# A helical minibinder against a DUF302 protein

The target is a DUF302 domain-containing protein from Sulfobacillus benefaciens, and the sequence shown may be one domain of it.

Target sequence: MRGRGCKGMDKPFVVYEVPANPDIAVDQLTSVITSRKLVQYLVVNHRRDMTDNGVVDPPWAYTVIFGNPGAGAKFMATSPRVVSDLPVRIGIHGDAHRSVLVYHRMEHLLGLHDERLLVAGKAVDQLVEDLCQTVGGQVLEDELQ

The binding site is largely helical. Target Phe75, Val119, Ala120, Ala123 and Leu127 form a nonpolar surface, bordered by polar residues such as Glu115, Arg116, Lys122, Gln126 and Asp130. The binder has 63 residues and meets this site with two helices and their connecting loop.

Starting binder: MSKRKRELAERVEKLREMIPMGPEVYPMLKSMGASEDALEEFLEFVEDIKKKLKRKEKELAEE

Predicted starting complex, target first:
């Protein structure tokens, strides 16, 4: 019972809408990430991987995995178990006209591991919010609540 | 020492440990291109933690 000491169950996810299909949205997001002092570790192309494995009509979706190794080292020094939830992951899914960007609120996720990391999580959330807004994202608060 | 007092002391210690992370991550946030509004919101968040700590320290002293 993880009980419910999960105080962030009210707002565990952040969701943005971008008026572009997922192929365009992923290119915009990865361009912004690489233009900053961030490391892009991996982009998972779910549609390609699923198609290659015989899935018919797979979702148009990506997972973008990125971070900052120096920040990661500080957070893991405080609480090594956060390695299960770092680096940051942004999911992208959508259709020909729009994409939805979604990620776990890091204040919540890191704080579940160790409350001493609430401040670190907030800093990460501020950065990711800036990234999502830079690519033209508009937050979708109603879908979260 | 009561259970209440022990839990409160533990809370105070955790709040104290959050605050040094602020100055440690702020330069990283800035260097990664965070907007001035994002930086200000982060600093306000840290200040709110400091205020909560002061409140909890007072509660602990009164137990």

Every structure and binding outcome described here is computed rather than measured. Each mutant is made from, and compared with, the best design so far. Mutations always refer to the binder.

## The helical faces and their connecting loop

Glu24Lys+Phe42Trp is predicted to impair binding severely. In the starting design, binder Glu24 lies against target Lys74, and binder Phe42 rests on target Val119, Lys122 and Ala123. The mutant cannot be placed reliably on the target. Lysine could repel Lys74 and tryptophan could crowd the helix, but their effects cannot be separated, and neither is kept.

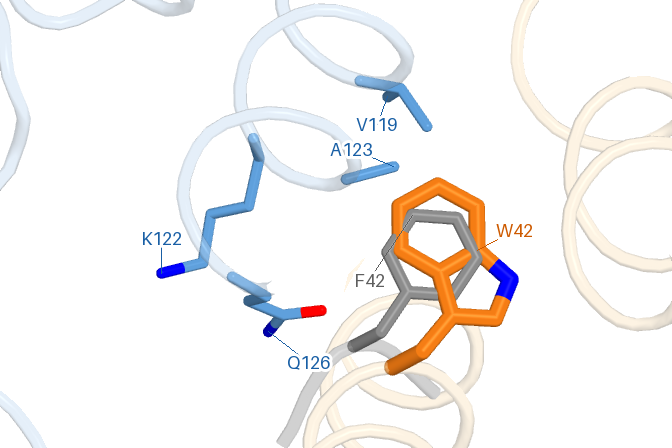
Phe42Trp beside target Val119, Lys122, Ala123 and Gln126, with the old side chain gray, the new one orange and target residues blue. Here and below, any dashes link polar atoms that lie close in one sampled model; the discussion ignores those that don't recur across predictions.

With Gly33Arg+Ser35Gly, predicted binding is much weaker. Binder Gly33 originally grazes target Arg36 and Asp130, while binder Ser35 hydrogen-bonds to Asp130 through both backbone and side chain. No dependable complex emerges for the mutant. Losing the serine hydroxyl, or replacing a flexible glycine with a positive residue near Arg36, may be responsible.

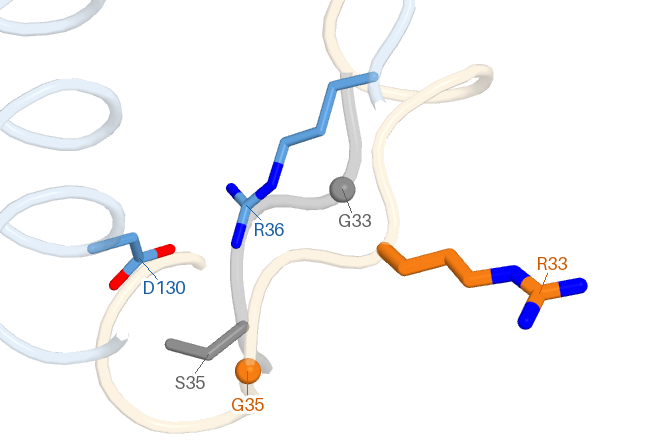
Gly33Arg+Ser35Gly, laid onto the earlier design's pose, with target Arg36 and Asp130.

Phe45Ala sharply decreases predicted affinity. The binder's phenyl ring spans target Glu107, Leu118, Val119 and Lys122, and without it the binding position is uncertain. A methyl group presumably covers too little of this patch. The starting design remains the best so far.

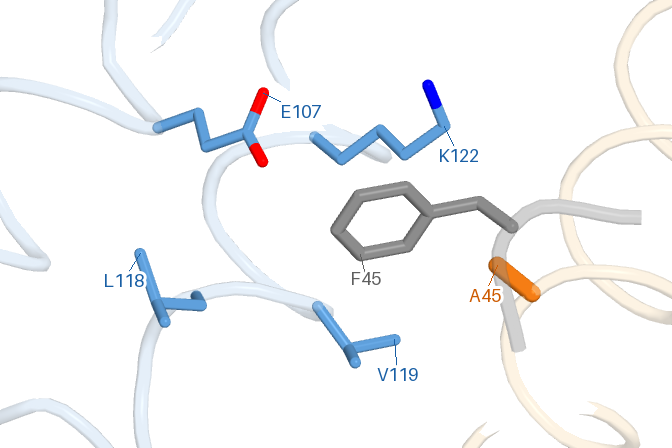
Phe45Ala with target Glu107, Leu118, Val119 and Lys122.

## The borders of the site

Arg11Lys+Ala34Val is predicted to improve binding. Binder Lys11 preserves arginine's salt bridge to target Glu115. In the loop, Ala34 only brushes target Asp130, whereas the larger Val34 reaches target Leu127, a suitable nonpolar partner. Elsewhere, binder Met18 and Met21 gain contact with target Val119 and Phe75 respectively, while binder Glu24 and Leu29 lose some contacts. Neither mutation can be credited alone, and both are carried forward.

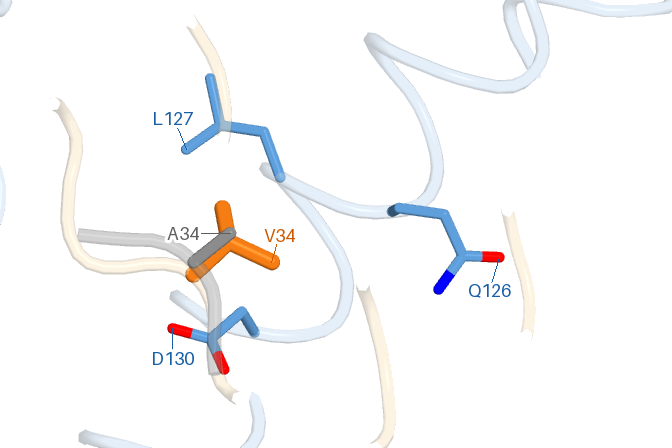
Ala34Val with target Gln126, Leu127 and Asp130.

Glu44Asp leaves predicted affinity essentially unchanged. Neither acidic side chain makes a lasting contact with the target in this comparison, which probably explains why shortening it matters little. Glu44 stays.

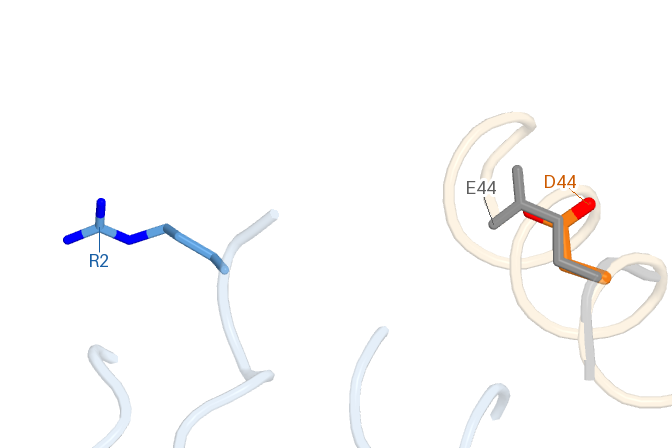
Glu44Asp with target Arg2.

The Ala38Asn mutant is predicted to bind more tightly. Binder Ala38 has a backbone hydrogen bond to target Gln126. Asparagine keeps it and adds side-chain hydrogen bonds to target Gln126, Asp130 and Gln133, while binder Val34 settles against Asp130. An amide can both donate and accept hydrogen bonds, which seems well suited to this polar border. This mutant becomes the best design so far.

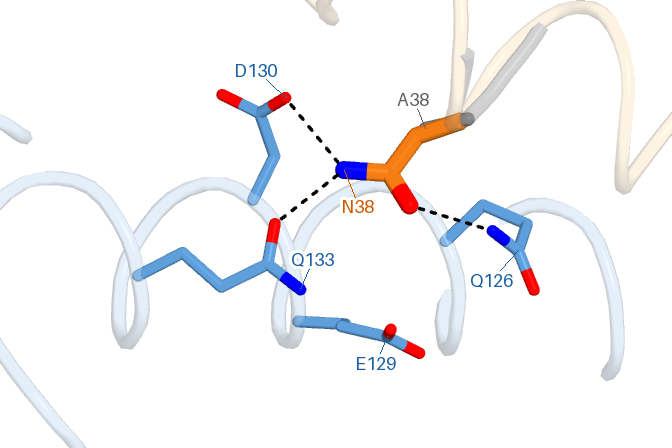
Ala38Asn with target Gln126, Glu129, Asp130 and Gln133.

## Around target Val119, Lys122 and Ala123

For Phe45Asn, predicted affinity decreases steeply. Binder Phe45 touches target Glu107, Val119 and Lys122 in the best design so far, but asparagine retains only Lys122. Binder Met18, Met21 and residue 25, a valine, also lose nonpolar contacts. As with alanine, the likely problem is too little nonpolar surface, and Phe45 is retained.

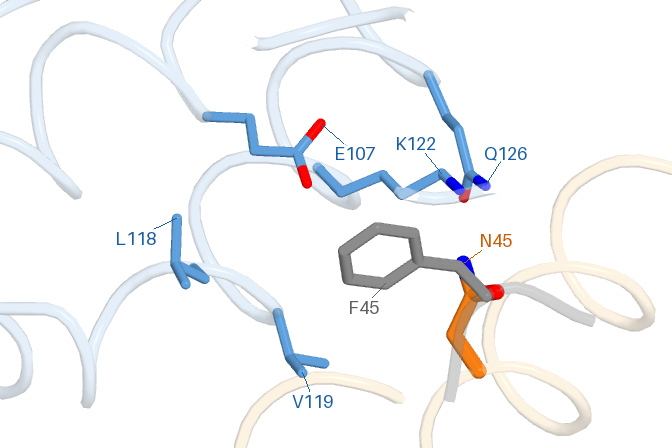
Phe45Asn with target Glu107, Leu118, Val119, Lys122 and Gln126.

Val46Pro is predicted to impair binding greatly. Binder Val46 makes only glancing contact with target Val119, yet the mutant has no well-defined position on the target. Proline lacks the backbone NH needed for helical hydrogen bonding, so it probably distorts the helix carrying Phe42 and Phe45. It is not adopted.

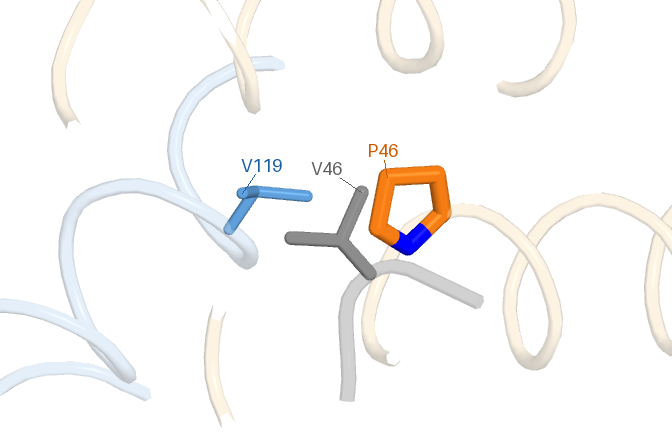
Val46Pro with target Val119.

Predicted binding is far weaker with Leu29Phe+Gly33His. Binder Leu29 sits against target Ala123, and the backbone of binder Gly33 hydrogen-bonds to target Arg36. The mutant's placement is too uncertain to assign new contacts. Phenylalanine may be too bulky, or the loop may need glycine. Both replacements of Gly33 come with another mutation, so its own role is unresolved.

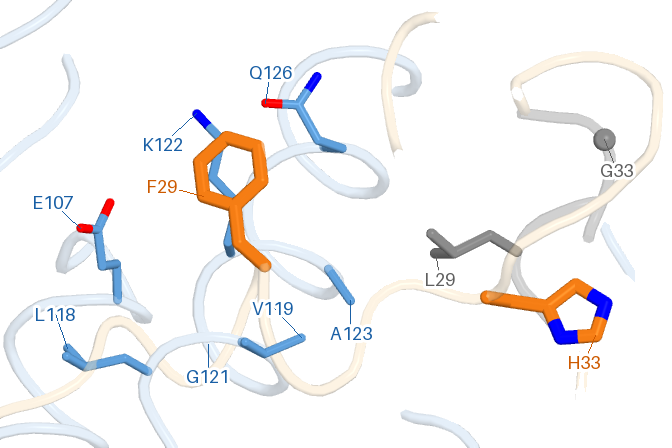
Leu29Phe+Gly33His, laid onto the earlier design's pose, with target residues including Val119, Lys122, Ala123 and Gln126.

Glu41Asn+Phe42Tyr is likewise predicted to bind much more weakly. Binder Glu41 forms a salt bridge with target Lys122 and leans on target Gln126. The shorter, neutral asparagine loses that bridge and scarcely reaches Gln126. Tyr42 keeps phenylalanine's partners, but binder Asn38 loses its hydrogen bonds to Gln126. This pair alone cannot show which mutation is responsible.

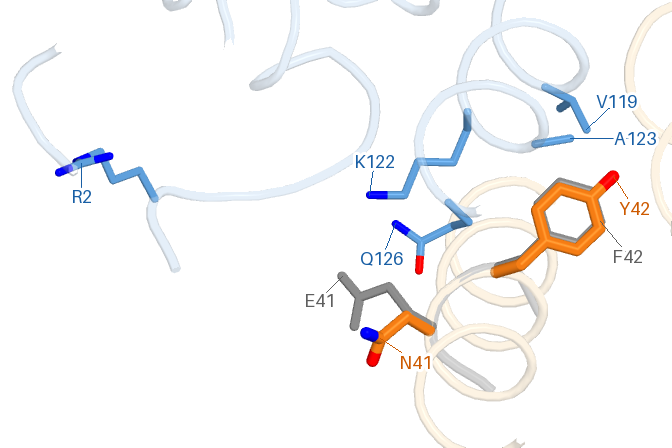
Glu41Asn+Phe42Tyr with target Arg2, Val119, Lys122, Ala123 and Gln126.

On its own, Phe42Tyr causes a large decrease in predicted affinity, so the preceding result need not depend on Glu41Asn. The ring still meets target Val119, Lys122 and Ala123, but binder Met21, Val25 and Met28 lose contact with target Val119, Phe75 and Gly70 respectively. The added hydroxyl may shift the binder's helices in a space with no room to spare, a reading also consistent with the tryptophan mutant. Phe42 stays.

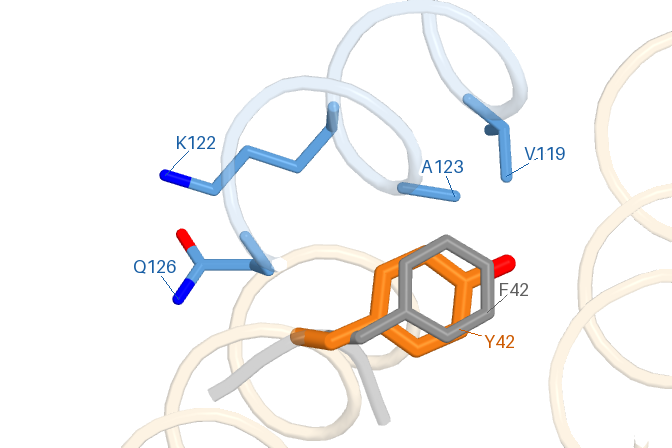
Phe42Tyr with target Val119, Lys122, Ala123 and Gln126.

## The first helix and the loop

Lys11Leu makes no appreciable difference to predicted binding. By this stage binder Lys11 is only loosely in contact with target Glu115, and leucine has no persistent partner. Binder Val25 also loses contact with target Phe75. The charge at position 11 appears dispensable here, although lysine remains in the design.

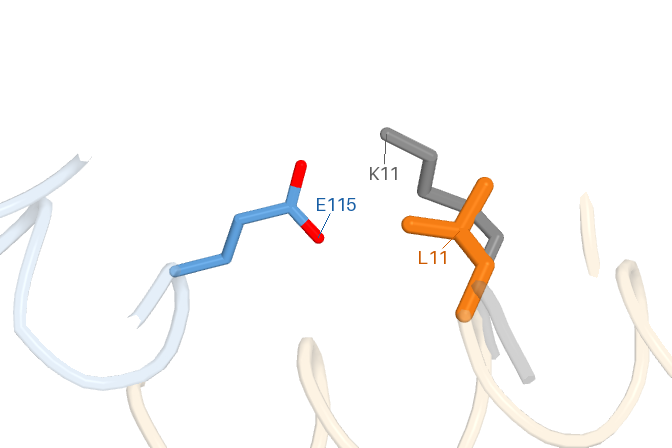
Lys11Leu with target Glu115.

Val34Gln+Glu41Met is predicted to impair binding substantially. Binder Gln34 keeps valine's contacts with target Leu127 and Asp130 and adds a hydrogen bond to Asp130. Binder Met41 still touches target Gln126 but cannot form the salt bridge to Lys122. The bridge from binder Glu17 to target Arg116 also disappears, as do some binder Met18 contacts. These losses may outweigh the new hydrogen bond, though neither mutation is tested alone.

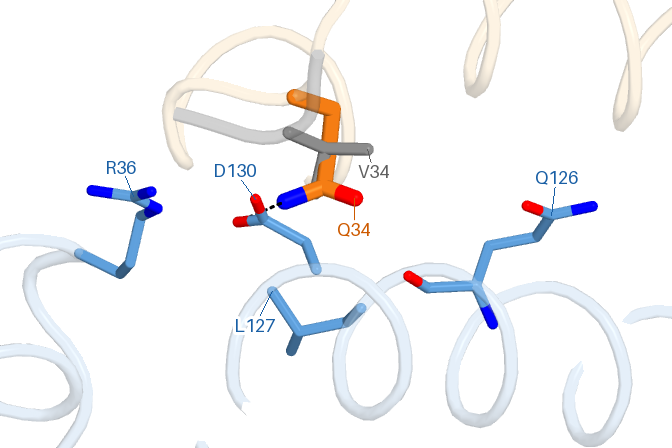
Val34Gln with target Arg36, Gln126, Leu127 and Asp130.

Gly22Asn makes predicted binding much weaker. Binder Gly22 just skims target Val119, and asparagine makes fuller contact with it. However, binder Met21 loses target Val119 and Ala120, and binder Val25 loses target Phe75. The added side chain may act as a wedge where glycine lets the helix lie close.

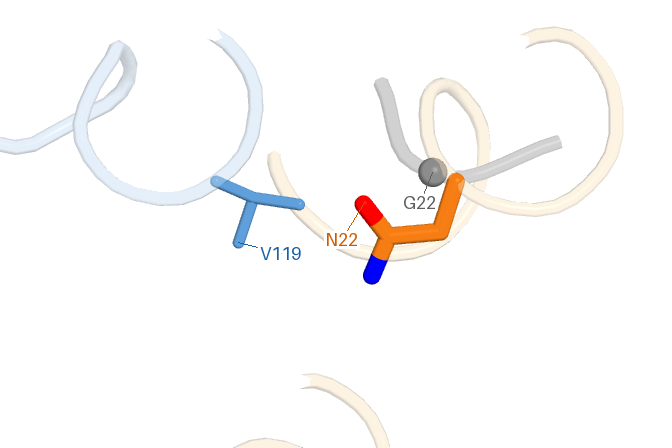
Gly22Asn with target Val119.

With Met21Glu, predicted affinity falls markedly. Binder Met21 lies among target Phe75, Val119 and Ala120, and the mutant yields no trustworthy complex. Burying a carboxylate among these nonpolar groups would cost it favorable interactions with water, a likely explanation. The Ala38Asn mutant is still the best design so far.

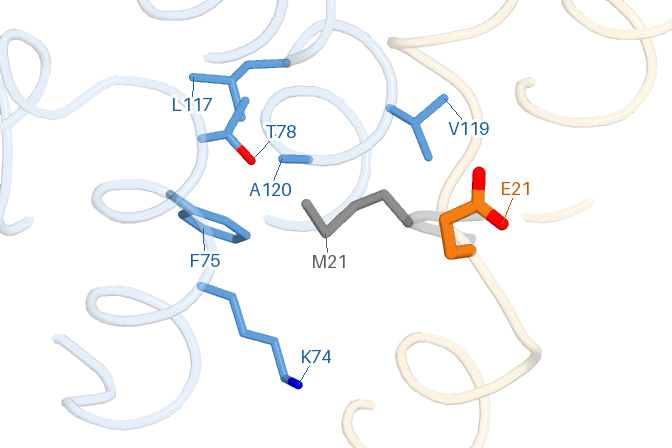
Met21Glu, laid onto the earlier design's pose, with target residues including Phe75, Leu117, Val119 and Ala120.

Val25Leu increases predicted affinity. Binder Val25 touches target Phe75 and Ala123, and the longer leucine keeps both while reaching Ala120. Binder Met21 exchanges target Phe75 for Leu117, and binder Lys11 gains contact with target Glu115. Leucine probably fills this nonpolar space more completely, and it also favors helices more than valine does. The mutation is carried forward.

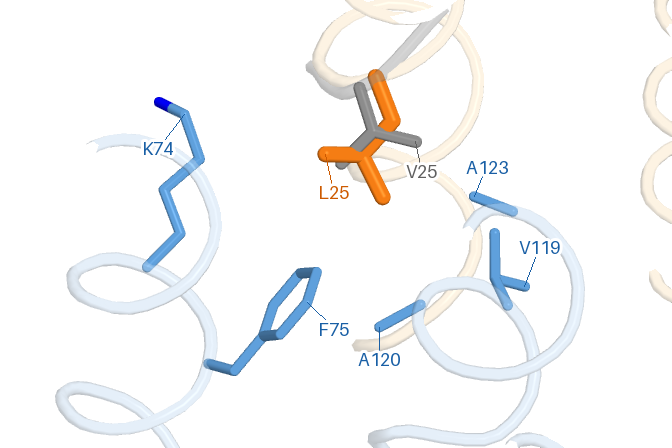
Val25Leu with target Lys74, Phe75, Val119, Ala120 and Ala123.

## Side chains along both helices

Tyr26His is predicted to bind about as tightly as the best design so far. Neither ring engages the target consistently, so this exchange appears to matter little to the interface. Tyr26 is kept.

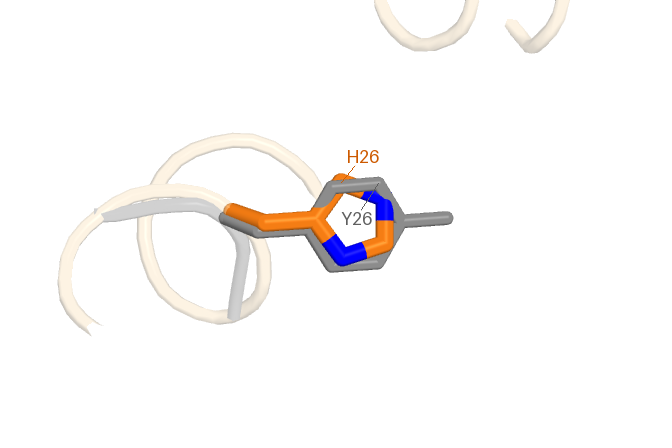
Tyr26His, with no target residue close enough to be drawn.

Phe45Asn, now in the design containing Leu25, is again predicted to impair binding severely. The binder's ring covers target Glu107, Leu118, Val119 and Lys122, whereas asparagine reaches only Lys122. Binder Met32, Asn38 and Ile49 gain contacts with target Lys37, Gln126 and Lys122 respectively, but these apparently cannot replace the phenyl ring.

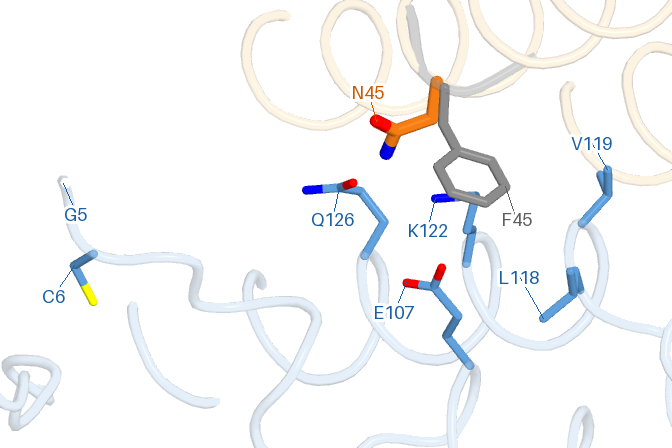
Phe45Asn with target residues including Glu107, Leu118, Val119, Lys122 and Gln126.

## What the target wants from a binder

The best design overall carries Arg11Lys+Val25Leu+Ala34Val+Ala38Asn. Its predicted binding is far stronger than that of the starting design, and its interface is modelled with confidence.

Final binder: MSKRKRELAEKVEKLREMIPMGPELYPMLKSMGVSEDNLEEFLEFVEDIKKKLKRKEKELAEE

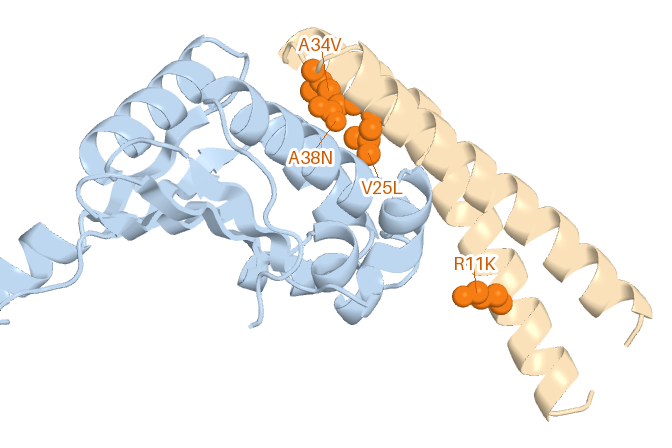
The whole final complex, with the target pale blue, the binder pale orange and side chains that differ from the start as orange spheres.

The predictions favor a closely fitted nonpolar center. Binder Met21 and Leu25 together cover target Phe75, Leu117, Val119, Ala120 and Ala123, while binder Phe42 and Phe45 lie along target Val119 and Lys122. Position 21 suits an uncharged, nonpolar side chain, position 25 suits leucine, and positions 42 and 45 suit phenylalanine. Binder Met18, Met28, Leu29, Met32 and Val34 extend this surface, although their individual contributions are not established.

At the border, the predictions favor an amide at binder position 38, hydrogen-bonding to target Asp130 and Gln133. The final model also pairs binder Ser35 with target Asp130, Glu41 with Lys122, and Glu17 with Arg116. These are reasonable to preserve, though none is tested in isolation. Binder positions 11, 26 and 44 tolerate the single replacements tried, even though Lys11 and Glu44 form salt bridges to target Glu115 and Arg2 in the final model.

The predictions argue against a small or polar residue at binder position 45, a ring larger than phenylalanine's at 42, an acid at 21, added bulk at Gly22 and proline at 46. Extra contact appears to help when it fills available space or meets a polar partner while leaving the nonpolar center intact.